Engineer: What is the target, and where is its site?

Analyst: It is a four helix bundle protein from Pseudanabaena, or possibly one domain of it. The site spans helical surfaces near both ends of the chain, along with nearby loop residues. All structures and outcomes here come from a computational model, so they are plausible but untested.

Engineer: The target sequence is: MSRDFITKYQELRVYQLAFEAAMSLRELEYELPEREKTLLAEPMLLAARLVFIHVAAAWHKRYAYRAFITGISEAAAQAAKAQSWIEFAVTCGYFDAEKGQEIYRQYDEIITALGRMSENASAWLVRGK

The starting binder, a nanobody numbered sequentially along its chain, is: QVQLQESGGGSVQPGGSLTLSCAASGYNFRLGAMGWFRQAPGKENEGVAAIAIVTGFTTYADSVKGRFTISRDNAKDTVYLRMNSLKPEDTAIYYCASRYYDDDDADYKTYWGQGTQVTVSS

A model of the two together, with the target as the first chain:
Amino acid sequence: MSRDFITKYQELRVYQLAFEAAMSLRELEYELPEREKTLLAEPMLLAARLVFIHVAAAWHKRYAYRAFITGISEAAAQAAKAQSWIEFAVTCGYFDAEKGQEIYRQYDEIITALGRMSENASAWLVRGK
Amino acid sequence: QVQLQESGGGSVQPGGSLTLSCAASGYNFRLGAMGWFRQAPGKENEGVAAIAIVTGFTTYADSVKGRFTISRDNAKDTVYLRMNSLKPEDTAIYYCASRYYDDDDADYKTYWGQGTQVTVSS
Repeated sequence: MSRDFITKYQELRVYQLAFEAAMSLRELEYELPEREKTLLAEPMLLAARLVFIHVAAAWHKRYAYRAFITGISEAAAQAAKAQSWIEFAVTCGYFDAEKGQEIYRQYDEIITALGRMSENASAWLVRGK
Repeated sequence: QVQLQESGGGSVQPGGSLTLSCAASGYNFRLGAMGWFRQAPGKENEGVAAIAIVTGFTTYADSVKGRFTISRDNAKDTVYLRMNSLKPEDTAIYYCASRYYDDDDADYKTYWGQGTQVTVSS
């Protein structure tokens, strides 16, 4: 019995986690002082968003092992950048420490998930349409 | 584990409307997509509509575009399929499904509801 289903990168657990974490950070943006908008807020939010963007792009690069691995690695790098910005904002007293630490832990889970995908990268590959 | 409970099926005349509901529980349903499949007598199971739970992105089979609308209420962990302009060809058992890709398994997991009958008479 054939069972067709609509398959998209949105079904990836790690994509959903990264999207939620970016939305949580977006909700904290207003806590940053105006002086920090250009040097902290913009790069922090960009890094957070690039996590799920790189995951989506990597999904469509599954024809080539190295392209897939590079895409997943870029997503992990952006997650680490987001964590570094969150840590800075918490240390400066801009974010509520508990909220900032929770989002930091969400990015830890995302980085771990991306690592698992990379360790099993050959299983994610597809052959032509 | 994921549990799905469907409701809202029944009989209607052609041109009528029904709304199906699927209440979900369990961790993984929130990190994936939910959708509806249907199986008419003597036919293969086919996808009808799906929604990504976190983002709200939707997809539809060509046969139902413009007539059916999938939506979610994340506060109630429920997904809805509003079916308008129903045709006899829409007669089937409708199954709610939850689907996701885990990080360490490139094969997706699919969880199914029990099915609810939709009958469009005449």

Each step edits the best design so far. What does the binder replacement T55->F, in CDR2, do?

Analyst: It is a predicted loss. The model cannot place the starting design reliably on the target, and swapping a small polar side chain for an aromatic ring does not resolve that.

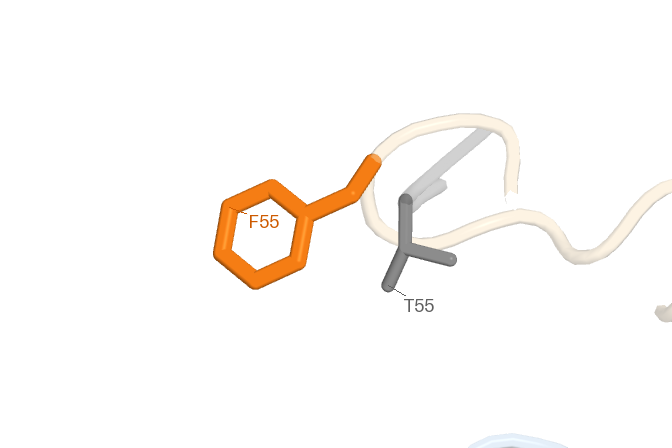
T55->F, with the old binder overlaid on the new pose and no target residue near enough to draw; close-ups show old side chains gray, new ones orange and target residues blue. These views use one predicted model apiece and draw its polar contacts as dashes; only those that persist from model to model count as bonds in the text.

Engineer: What about G32->Q in CDR1?

Analyst: That is expected to hurt. Glutamine adds a polar side chain and restricts the backbone, but placement is uncertain before and after, so contacts offer no explanation. The starting design stays.

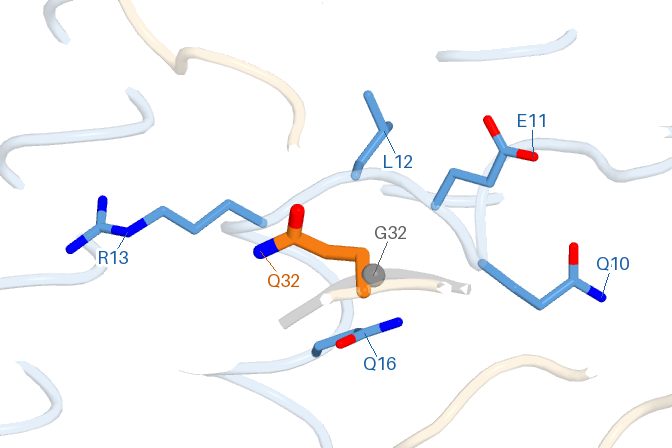
G32->Q with target Q10, E11, L12, R13 and Q16.

Engineer: And T110->Q in CDR3?

Analyst: It is predicted to boost binding and is carried forward. The binder now has a placement clear enough to read, although Q110 makes no lasting contact with the target. The effect may be indirect, perhaps through the shape of the loop.

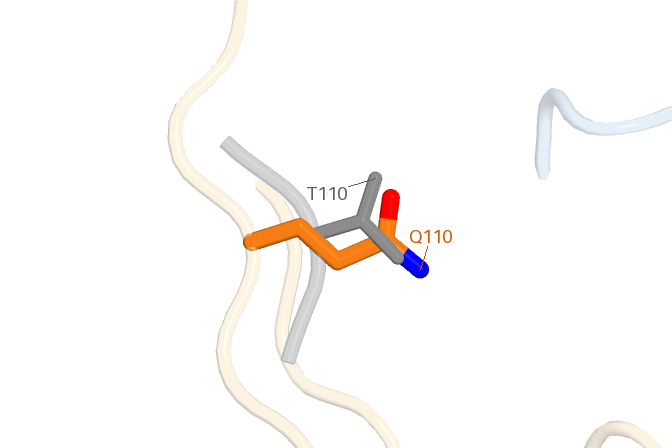
T110->Q, with no target residue near enough to draw.

Engineer: How does A106->L, also in CDR3, fare?

Analyst: It is a large predicted loss, so alanine stays. A106 rests against target A123 and W124, and with leucine the model no longer settles on a placement. A longer, branched side chain may be too bulky for that spot.

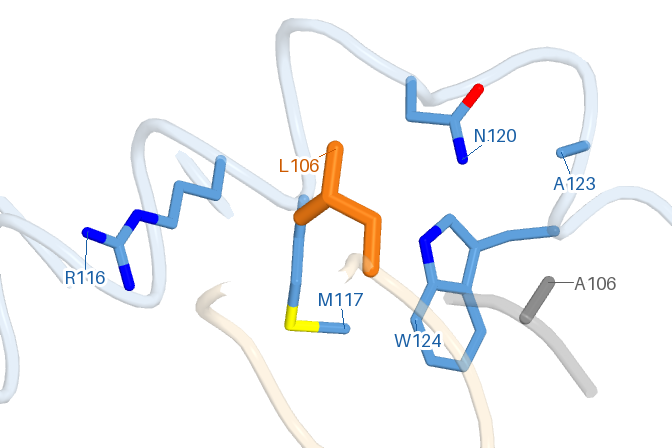
A106->L overlaid on the earlier pose, with target R116, M117, N120, A123 and W124.

Engineer: What happens with A52->R, I53->T and T59->R together in CDR2?

Analyst: They are predicted to weaken binding greatly and are dropped. Beforehand, A52 grazes target I6, Q10 and Q16, and I53 grazes Q16. Binder T59 lies against target I6 and hydrogen bonds to the backbone of F5. Afterward, the placement is unreliable. Long, charged arginines may suit this partly hydrophobic patch poorly, but no single replacement can be blamed.

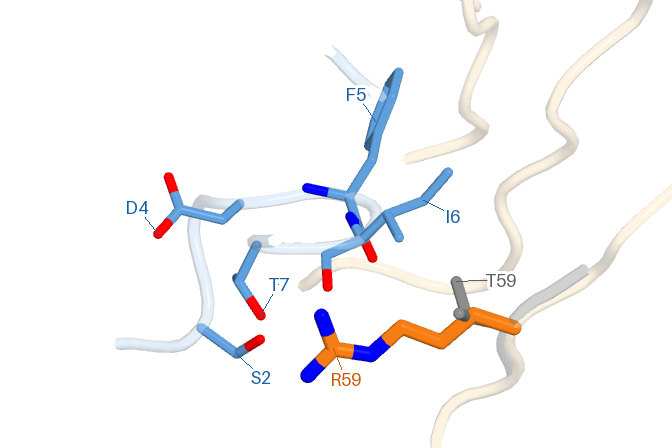
T59->R overlaid on the earlier pose, with target S2, D4, F5, I6 and T7.

Engineer: What about F57->Y in CDR2, with Y101->Q and Y108->F in CDR3?

Analyst: This set is superior by the score and is kept. Y57 preserves the contact with target I6 and adds Q10. Y101 lies against target E11, L12, W59 and W124, with backbone hydrogen bonds to E11 and R13. The slimmer Q101 instead sits against L12 and R13 and hydrogen bonds to R13's backbone. F108 meets target E11, where tyrosine has no stable contact.

Elsewhere, binder R99 and D104 gain salt bridges to target E11 and R13 respectively, and T55 reaches target Y15. Binder D103 loses its R13 bridge and A113 contact, and T59 loses its hydrogen bond. Better charge pairing may contribute, but the credit belongs to the set.

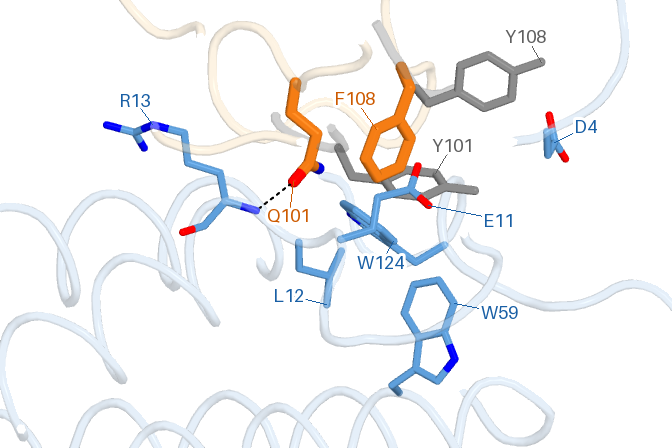
Y101->Q and Y108->F with target D4, E11, L12, R13, W59 and W124.

Engineer: In CDR3, what do D104->E and F108->Y do?

Analyst: They are expected to hurt, so neither is kept. D104 forms salt bridges with target R13 and R116. The longer glutamate adds packing against R13 and M117 but loses the R116 bridge. Either ring at 108 touches target E11, while binder L31 loses contact with R13. Aspartate's shorter reach may suit the arginines better, though this step does not isolate it.

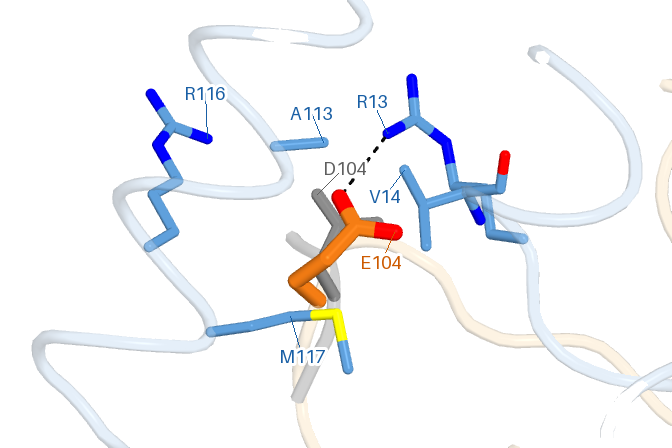
D104->E with target R13, V14, A113, R116 and M117.

Engineer: And the neighboring replacement, D103->T?

Analyst: That is predicted to diminish binding sharply, and aspartate stays. Both side chains only brush target R116. Binder D104 gains packing on target R13, while Y57 loses I6. These shifts hardly explain so large a loss, though negative charge near the target's arginines may matter without close contact.

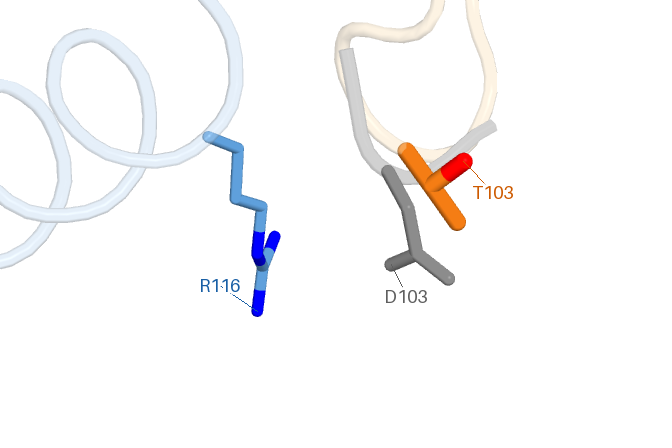
D103->T with target R116.

Engineer: How about T55->H in CDR2, with A97->I and R99->D in CDR3?

Analyst: The combination is far inferior by the score and is discarded. Beforehand, T55 touches target Y15 and F19, A97 and R99 lie against target F5, and R99 pairs with E11. The variant has no dependable placement. Putting an acid opposite E11 could turn attraction into repulsion, but the bulkier residues at 55 and 97 may also contribute.

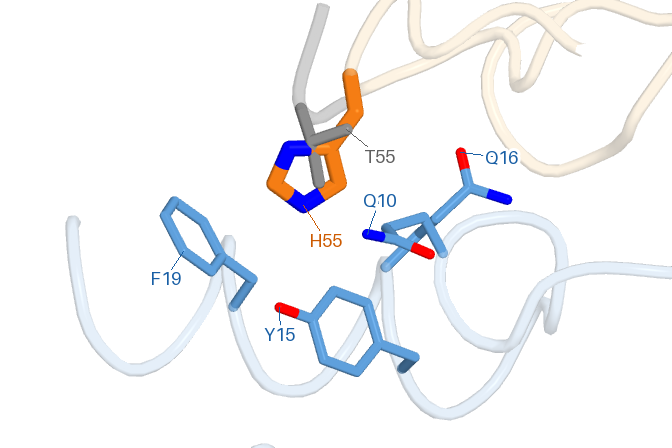
T55->H with target Q10, Y15, Q16 and F19.

Engineer: What does Q101->D do alone?

Analyst: It is expected to hurt badly, so glutamine remains. Q101 fits against target L12 and R13 and hydrogen bonds to R13's backbone, whereas aspartate leaves the placement uncertain. Tyrosine and glutamine are both neutral and longer, so aspartate may fall short or be repelled by nearby target E11.

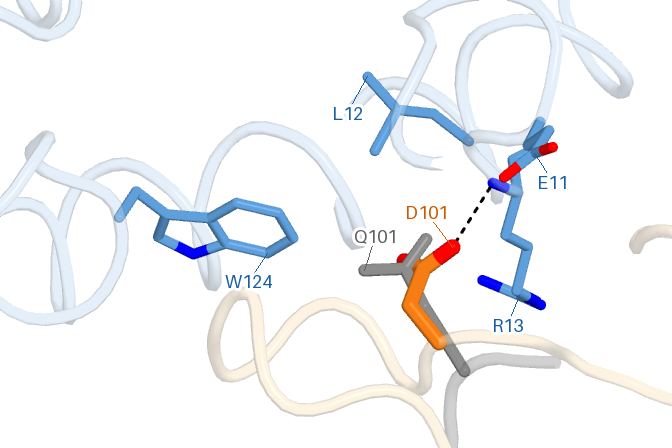
Q101->D with target E11, L12, R13 and W124.

Engineer: And L31->I in CDR1?

Analyst: It is a predicted gain and joins the design. Both isomers touch target R13 and L17, but isoleucine packs against Q16 in place of leucine's backbone hydrogen bond to it. Binder T55 shifts from target Y15 to Q16, and Q101 loses its packing on R13. Branching closer to the backbone probably fits this helical surface better.

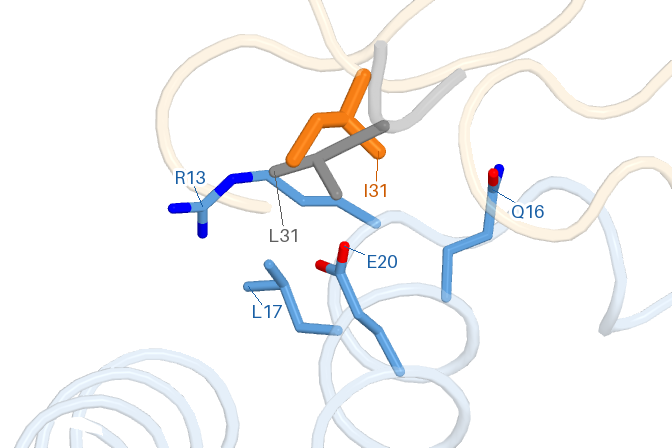
L31->I with target R13, Q16, L17 and E20.

Engineer: What follows from A52->I in CDR2 with A106->P in CDR3?

Analyst: The pair is predicted to strengthen binding and is kept. Where A52 only skims the surface, I52 nestles against target I6, Q10, E11 and Q16. Compact proline preserves the contacts with target A123 and W124 and may stiffen the loop. Binder R30 gains a salt bridge to target E20, and Q101 packs on R13 again. Binder V54 loses a backbone hydrogen bond to Q16, while T55 and R99 lose packing on Q16 and E11 respectively. Filling space at 52 is a plausible cause, but it is not isolated.

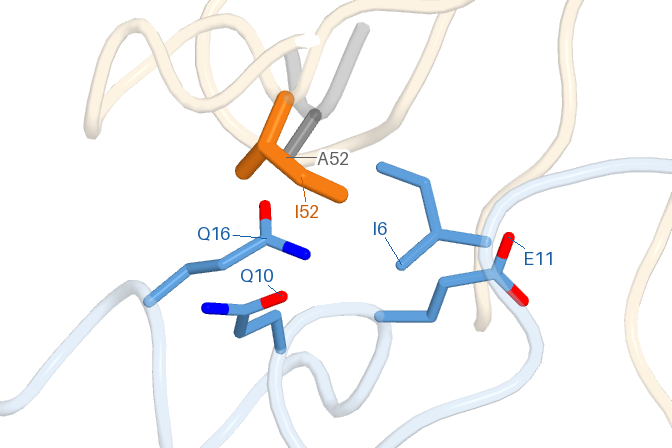
A52->I with target I6, Q10, E11 and Q16.

Engineer: What about G35->Y in CDR1, with D105->S and D107->S in CDR3?

Analyst: These are expected to help and are carried forward. Glycine scarcely reaches target F5, whereas tyrosine packs against it and hydrogen bonds to E11 and the backbone of I6. Binder F37 and A97 give up their F5 contacts. Position 105 still only grazes target N120 and W124, and 107 still has no lasting contact. Tyrosine's ring and hydroxyl seem suited to this mixed surface, though removing the negative charges could also matter.

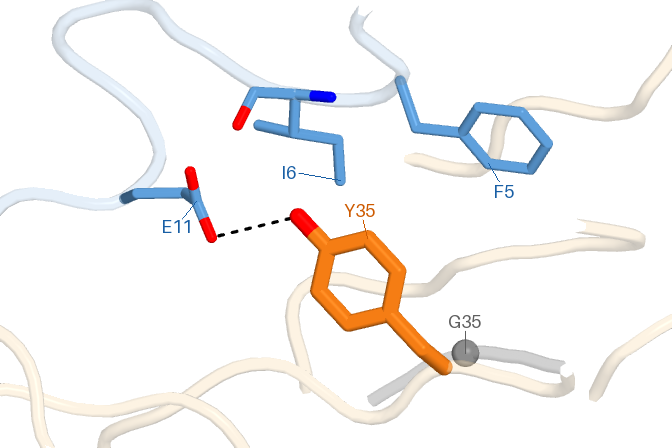
G35->Y with target F5, I6 and E11.

Engineer: And Y35->G in CDR1 with I52->L in CDR2?

Analyst: That is a large predicted loss, and both are dropped. Glycine forfeits the hydrogen bonds and most of the contact with target F5, which binder F37 touches again. L52 keeps target I6, Q10 and E11 but misses Q16, and binder A50 loses I6. This supports a role for Y35, although the leucine may share the blame.

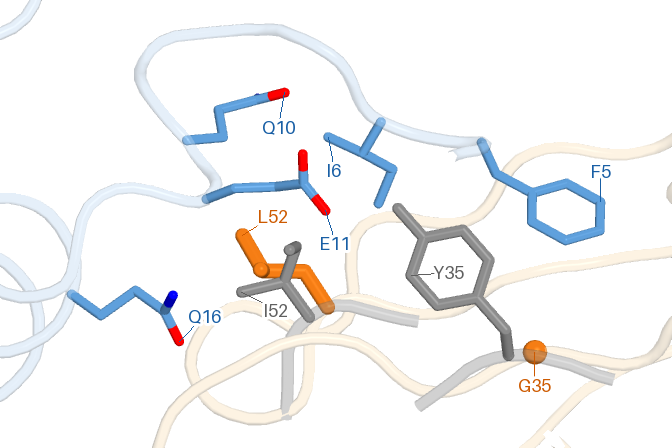
I52->L and Y35->G with target F5, I6, Q10, E11 and Q16.

Engineer: How does Y57->W in CDR2 fare?

Analyst: Predicted binding is about unchanged, and tyrosine stays. Y57 rests on target I6, while tryptophan merely brushes Q10, suggesting that this contact is dispensable in this design.

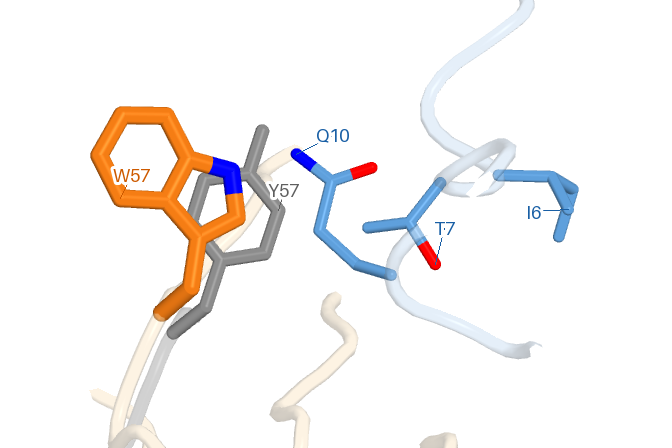
Y57->W with target I6, T7 and Q10.

Engineer: Which design is best overall?

Analyst: The one carrying L31->I, G35->Y, A52->I, F57->Y, Y101->Q, D105->S, A106->P, D107->S, Y108->F and T110->Q. It is far superior to the start by the score, and the model is confident in its interface.

Its sequence is: QVQLQESGGGSVQPGGSLTLSCAASGYNFRIGAMYWFRQAPGKENEGVAAIIIVTGYTTYADSVKGRFTISRDNAKDTVYLRMNSLKPEDTAIYYCASRYQDDDSPSFKQYWGQGTQVTVSS

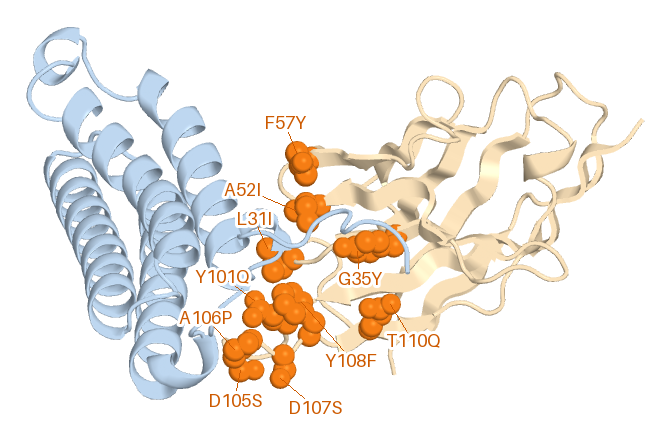
The final complex, with the target pale blue, the binder pale orange and side chains that differ from the start as orange spheres.

Engineer: What does this target want from a binder?

Analyst: The predictions favor hydrophobic packing combined with matched charges. Around target F5 and I6, they favor a hydrogen-bonding aromatic at binder 35 and isoleucine at 52, supported by small A50 and framework A61. Binder I31, V54 and T55 cover the helix from target R13 to E20, with G32's backbone bonding to Q16. Neutral Q101 meets target L12 and R13, and a compact residue at 106 fits against A123 and W124.

For charge, they favor binder R30 opposite target E20, R99 opposite E11, and D104 between R13 and R116, with D103 retained nearby. They argue against leucine at 106, aspartate at 101 and threonine at 103. Less certainly, because these come from combined replacements, they also disfavor arginines at 52 and 59, an acid at 99, a longer acid at 104 and the loss of tyrosine at 35.